# Mutating a minibinder against a Streptomyces GNAT acetyltransferase

The target is a GNAT family N-acetyltransferase from Streptomyces.

Target sequence: MTTLRALTPADASGIRRIYSGAAVTYLMRPEMTASEAEAYVARVIEWSRAAPVAQYVLGVDVAGDLVGVVKLGRRPAGHGRVSYVLREDVWGRGYATAAVERLAAYAFTAAALESLGAKHHPDNPASGRVLTKAGFTCLGADGGFVHYWLDRDGRRESSGQHREGPGVSPGRTRCPRGRSSR

Starting binder: MITPEELKKSNPKLYEDIKKMVDDAAEYYIMKDTKTKEKLFKKLYKKMKDMTPEEAKEYQENATDNPDAQ

Here is the predicted structure of the unmutated complex.
Amino acid sequence: MTTLRALTPADASGIRRIYSGAAVTYLMRPEMTASEAEAYVARVIEWSRAAPVAQYVLGVDVAGDLVGVVKLGRRPAGHGRVSYVLREDVWGRGYATAAVERLAAYAFTAAALESLGAKHHPDNPASGRVLTKAGFTCLGADGGFVHYWLDRDGRRESSGQHREGPGVSPGRTRCPRGRSSR
Amino acid sequence: MITPEELKKSNPKLYEDIKKMVDDAAEYYIMKDTKTKEKLFKKLYKKMKDMTPEEAKEYQENATDNPDAQ
Repeated sequence: MTTLRALTPADASGIRRIYSGAAVTYLMRPEMTASEAEAYVARVIEWSRAAPVAQYVLGVDVAGDLVGVVKLGRRPAGHGRVSYVLREDVWGRGYATAAVERLAAYAFTAAALESLGAKHHPDNPASGRVLTKAGFTCLGADGGFVHYWLDRDGRRESSGQHREGPGVSPGRTRCPRGRSSR
Repeated sequence: MITPEELKKSNPKLYEDIKKMVDDAAEYYIMKDTKTKEKLFKKLYKKMKDMTPEEAKEYQENATDNPDAQ
């Protein structure tokens, strides 16, 4: 069972393992050193003490194993930015989708947010699949990233077709397709 | 791979954009190690070297807004 929990100083070695290997490929950092992981965990704990909390970083726990983090950053107008990082050796097990779904539920209830945004690097379509499975809608590519959105109500902005059809309502910039043809 | 000093001379605008991104990431992640910062600089240069100045600025803003976006 995938659960979310607060980090403690004892989690520094687990955090270092998460921010290692292929997991850092697209991030704004290379692999963490031990001292950097300790400092980052201390920073996360400081963020958790703000009134109100503006930046959440929660551990993704699977059977007592800290396999990743999910992040939620408050923005104006009841908006939140979502991201996640999983330790490379647990990829492909549905943990990212489960963790993002739980974070979204937390964001819309305890954090009282109205909407969530997320984005991924275009060369990482696996992140887009996670976001889509977690209920986000793709808004399109802009500024070197693919952007995603989730309203608390989950309402669609276009007419309510229940199945995909040709000529799905155009939005702003179209989402890049990773698949050939079509 | 171009060095930061060589980039500063040949393309000072790109150098400044990348340096600001590295400094912002270092504050967010508490990266104090010079070698860690140099690794990020090189990674960003490889990503950004073929961008127009406008593309580089937009990329910088989006990457800084959510450093863990993958």

Nothing here is measured: all structures and outcomes are computed predictions.

## 1. Mutant I30F/Y59E/Q70R

The binder's Ile30 rests on target Ala39 and Arg43, its Tyr59 on Phe145, and its terminal Gln70 hydrogen-bonds to Tyr84, His121 and Asn124. With all three mutated, predicted binding is greatly diminished.

No reliable pose emerges, so new contacts can't be read. Extra bulk, a lost aromatic ring or a new terminal charge could each be responsible.

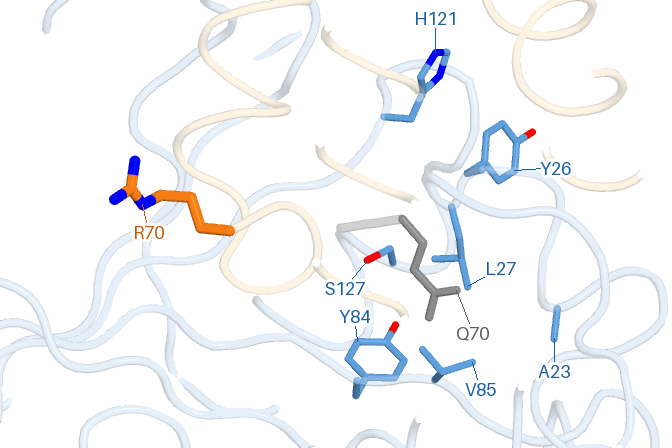
Q70R overlaid on the earlier pose near Tyr84 and His121, with the old side chain gray, the new one orange and target residues blue. In every panel, a dashed line is a polar contact in that particular model; the description keeps to bonds found in a majority of the models.

## 2. Mutant E27D/A63S/D65F

Binder Glu27 hydrogen-bonds through its backbone to target Arg43, Ala63 touches the target's Met28 and Phe145, and Asp65 forms salt bridges with its Arg75, Arg81 and Lys119. These mutations leave the predicted hold looser than the baseline's.

Asp27 hardly reaches Arg43, Ser63 keeps only Met28, and Phe65 merely grazes Arg81 and Lys119. Removing an acid from that basic cluster is my main suspect, though it isn't tested alone.

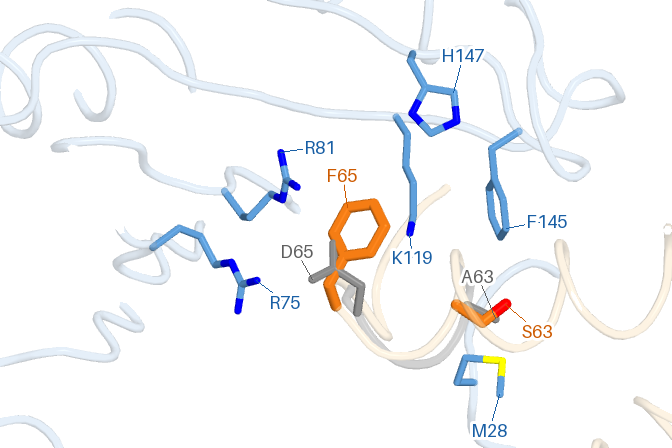
D65F and A63S with target Met28, Arg75, Arg81, Lys119 and Phe145.

## 3. Mutant Y29D

Tyr29, in the binder's second helix, nestles among target Tyr19, Met28, Arg29 and Tyr40. When it comes to Y29D, modelled binding gets far worse.

The complex can no longer be placed with confidence. Presumably a short, charged side chain can't fill the ring's space and is costly to bury there.

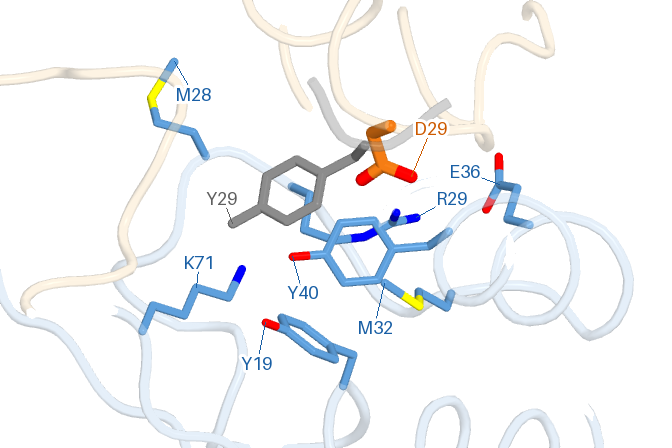
Y29D overlaid on the earlier pose among target Tyr19, Met28, Arg29 and Tyr40.

## 4. Mutant M31L

The binder's loop residue Met31 lies against target Arg29. Once M31L is made, the predicted interaction is severely undermined.

Leu31 only brushes the target's Arg29 and Glu36. Branched leucine may lack methionine's reach and flexibility, but the contacts don't fully explain so large a drop.

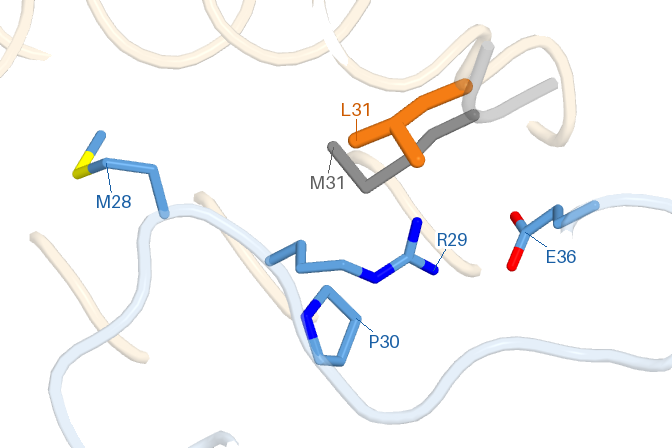
M31L beside target Arg29, Pro30 and Glu36.

## 5. Mutant I30V

Binder Ile30, in the same loop, leans on the target helix carrying Ala39 and Arg43. Introduce I30V and you get an improvement in predicted binding, making this the new baseline.

Val30 keeps both partners. Elsewhere, binder Glu27 gains a salt bridge to Arg43, and binder Asn66 a hydrogen bond to the target's Val82 backbone. Trimming one methyl group may let the loop settle more snugly.

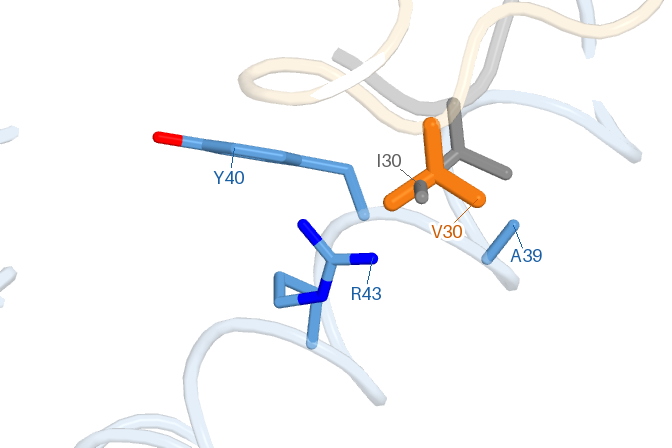
I30V facing target Ala39, Tyr40 and Arg43.

## 6. Mutant T3Y

Thr3, near the binder's N-terminus, has no lasting contact with the target. Predicted binding is essentially unaffected by T3Y, so the baseline keeps threonine.

Tyr3 finds no partner either, probably because it is too far from the interface.

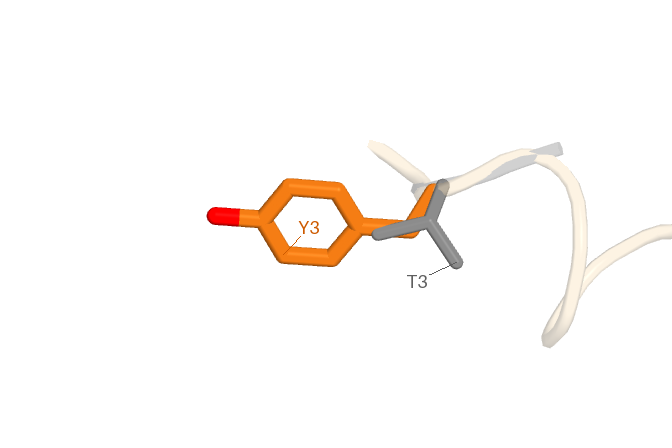
T3Y, with no target residue close enough to draw.

## 7. Mutant A69L

Ala69, in the binder's tail, tucks against target Lys119 and Phe145. A69L leaves the modelled grip looser than the baseline's.

Leu69 keeps Lys119 and reaches the target's Ser83 and Tyr84, but loses Phe145. Target His121 gains a hydrogen bond from binder Lys47 while losing binder Tyr59. The larger side chain seems to shift the tail from a better fit.

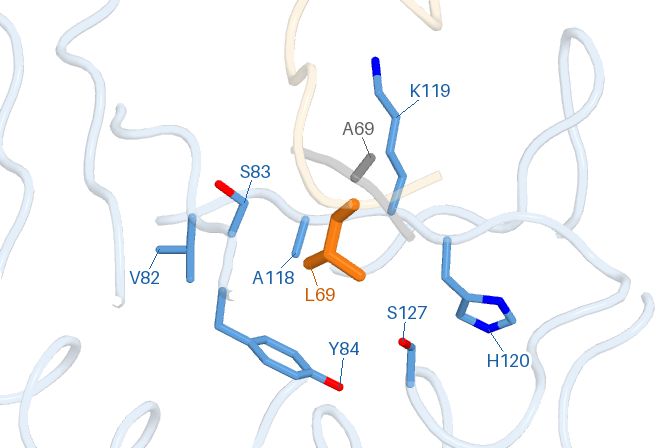
A69L near target Ser83, Tyr84 and Lys119.

## 8. Mutant K39Y

Lys39, in the binder's third helix, lies against target Pro30. As for K39Y, computed binding gets worse.

Tyr39 still meets Pro30, but binder Thr36 loses its packing with target Glu36, and binder Lys43 its bond to the target's Val24 backbone. The stiff ring may nudge the helix out of position.

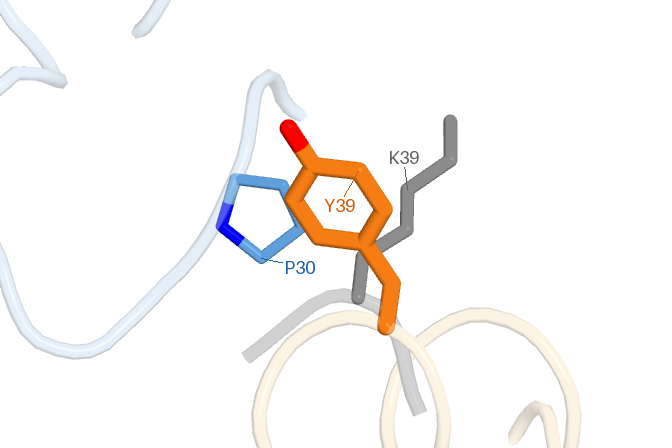
K39Y next to target Pro30.

## 9. Mutant E58G

Glu58, in the binder's fourth helix, just skims target Gly143. Once E58G is made, the predicted interaction is much the same, and the baseline stands.

Gly58 has the same faint contact, suggesting that this side chain contributes little.

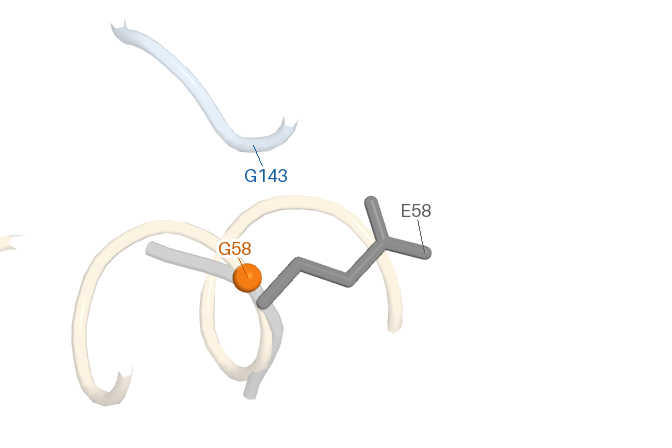
E58G near target Gly143.

## 10. Mutant E27M/L40M/A63I

Binder Glu27 has a salt bridge and a backbone hydrogen bond to target Arg43, while Leu40 touches target Met28 and Ala63 touches target Phe145. Introduce these mutations and you get no real shift in predicted binding, so none is kept.

Met27 retains the backbone bond without the salt bridge. Met40 extends to the target's Arg29 and Pro30, and Ile63 adds its Met28. Meanwhile, binder Met21 loses target Met28 and binder Tyr29 loses target Tyr19. Gains and losses may simply cancel.

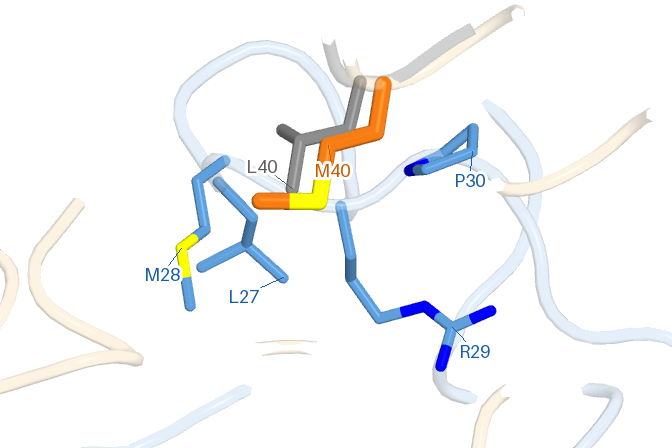
L40M along target Leu27, Met28, Arg29 and Pro30.

## 11. Mutant K43L

From the binder's third helix, Lys43 hydrogen-bonds to the backbone of target Val24, Thr25 and Leu27. Predicted binding is sharply diminished by K43L.

Leu43 makes no persistent target contact. Lysine's amino group probably caps the carbonyls where a target helix ends, a job leucine cannot do.

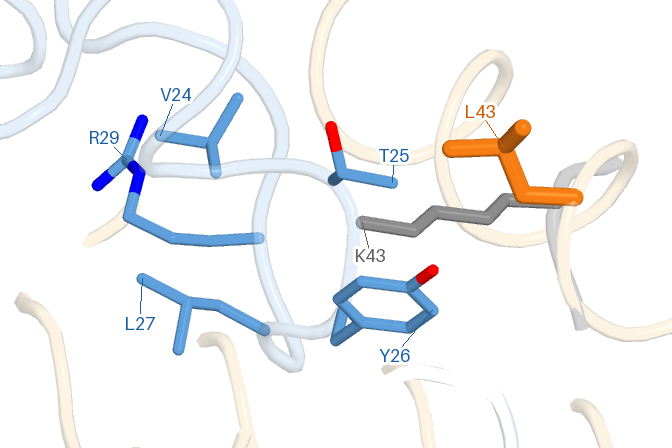
K43L beside target Val24, Thr25, Tyr26, Leu27 and Arg29.

## 12. Mutant T36N/K47R/T64I

Binder Thr36 touches target Pro30 and hydrogen-bonds to target Glu36. Binder Lys47 only grazes the target's His121 and Asp123, and Thr64 has no regular partner. T36N/K47R/T64I leaves the predicted hold tighter, and all three enter the baseline.

Asn36 keeps Pro30 and the Glu36 bond, adding a bond to the target's Glu31 backbone. Arg47 hydrogen-bonds to the backbone of target Thr25 and Tyr26 and lies against Tyr26 and His121. Ile64 stays uninvolved. Nearby, binder Met31 gains target Pro30 and Glu36, and binder Asp33 trades an unfavorable approach to Glu36 for a backbone hydrogen bond. The added polar contacts plausibly help, but no mutation can be credited individually.

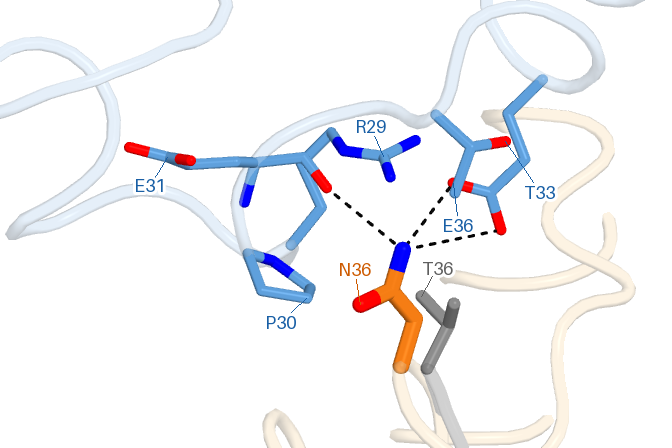
T36N with target Pro30, Glu31 and Glu36.

## 13. Mutant N66Y

Asn66, in the binder's tail, touches target Arg81 and hydrogen-bonds to Ser83 and the Val82 backbone. When it comes to N66Y, predicted binding gets worse.

Tyr66 lies against target Arg81 and Lys119 but makes neither bond. The binder also loses Asp65's salt bridge to Lys119, Glu27's to Arg43, and Gln70's bond to Tyr84. The ring is likely too bulky for this polar spot.

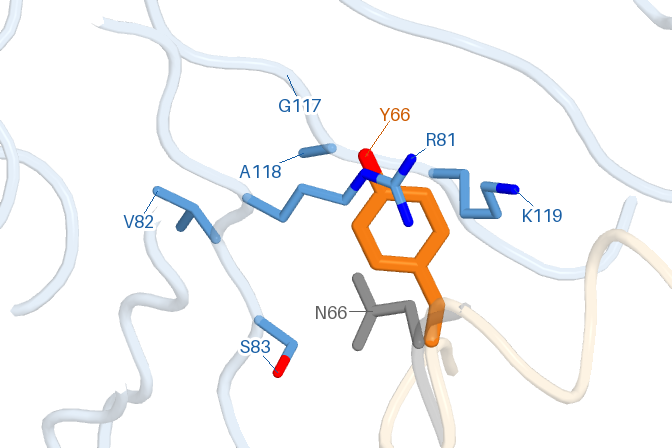
N66Y near target Arg81, Val82, Ser83 and Lys119.

## 14. Mutant N66D

The baseline still has Asn66 against the target strand carrying Arg81, Val82 and Ser83. Once N66D is made, the modelled interaction is strengthened, and this becomes the baseline.

Asp66 keeps the Arg81 contact and Ser83 bond but drops the Val82 bond. Binder Tyr29 also loses target Tyr19, and binder Asn62 a bond to Lys119. The contacts don't explain the gain; my guess is that a small, negative side chain suits the nearby positive charges.

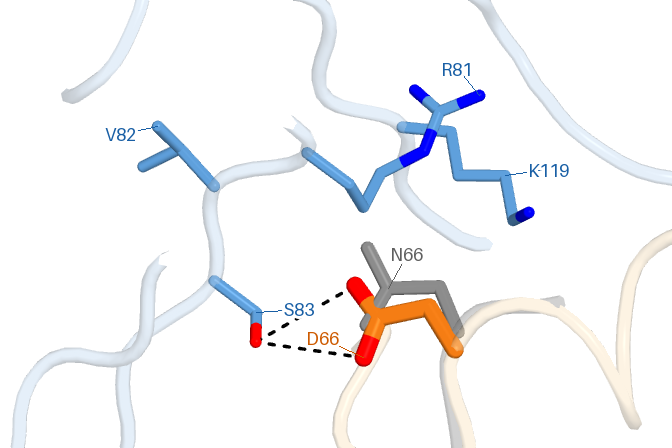
N66D near target Arg81, Val82, Ser83 and Lys119.

## 15. Mutant K32N

The binder's loop residue Lys32 makes only glancing contact with target Glu36. Introduce K32N and you get little or no shift in predicted binding, so lysine stays.

Asn32 hydrogen-bonds to Glu36 through its backbone, but binder Asp33 moves close to that same acid. Repulsion may offset the new bond.

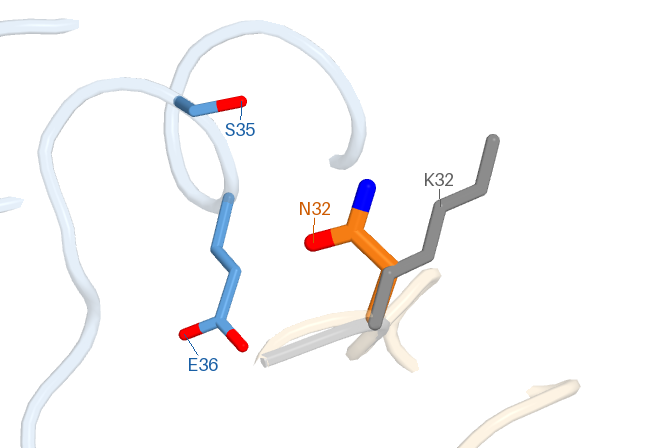
K32N beside target Ser35 and Glu36.

## What this target wants

The best design is mutant 14, carrying I30V/T36N/K47R/T64I/N66D. Its interface is confidently modelled, and its predicted binding is far better than the starting binder's.

Final binder: MITPEELKKSNPKLYEDIKKMVDDAAEYYVMKDTKNKEKLFKKLYKRMKDMTPEEAKEYQENAIDDPDAQ

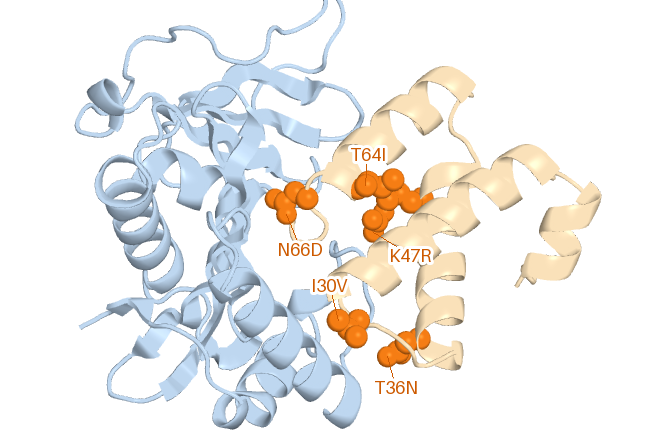
The final complex, with the target pale blue, the binder pale orange and the mutated side chains as orange spheres.

The predictions favor a binder that surrounds target Met28 with largely nonpolar side chains: Met21, Ala25, Tyr29, Leu40, Leu44, Ala63 and Pro67. They favor keeping the binder's aromatic Tyr29, following it with compact Val30 and flexible Met31, and pointing Lys43 at the target backbone around Val24 to Leu27. Binder Asn36 and Arg47 are favored only as part of a group, and Arg47's backbone bonds don't persist in the final model.

Toward the binder's C-terminus, the models favor small and acidic side chains. Asp65 meets the target's Arg75, Arg81 and Lys119, Asp66 its Arg81 and Ser83, and Asp68 (never mutated) its Lys71. Binder Tyr59 and Ala69 sit against target Phe145, and Gln70 bonds to target Tyr84.

On the binder, the predictions argue against aspartate at 29, leucine at 31, 43 or 69, and tyrosine at 39 or 66. Positions 3, 32 and 58 tolerate the mutations tried. Extra bulk is no shortcut here, since a close fit and suitable charge appear to matter more.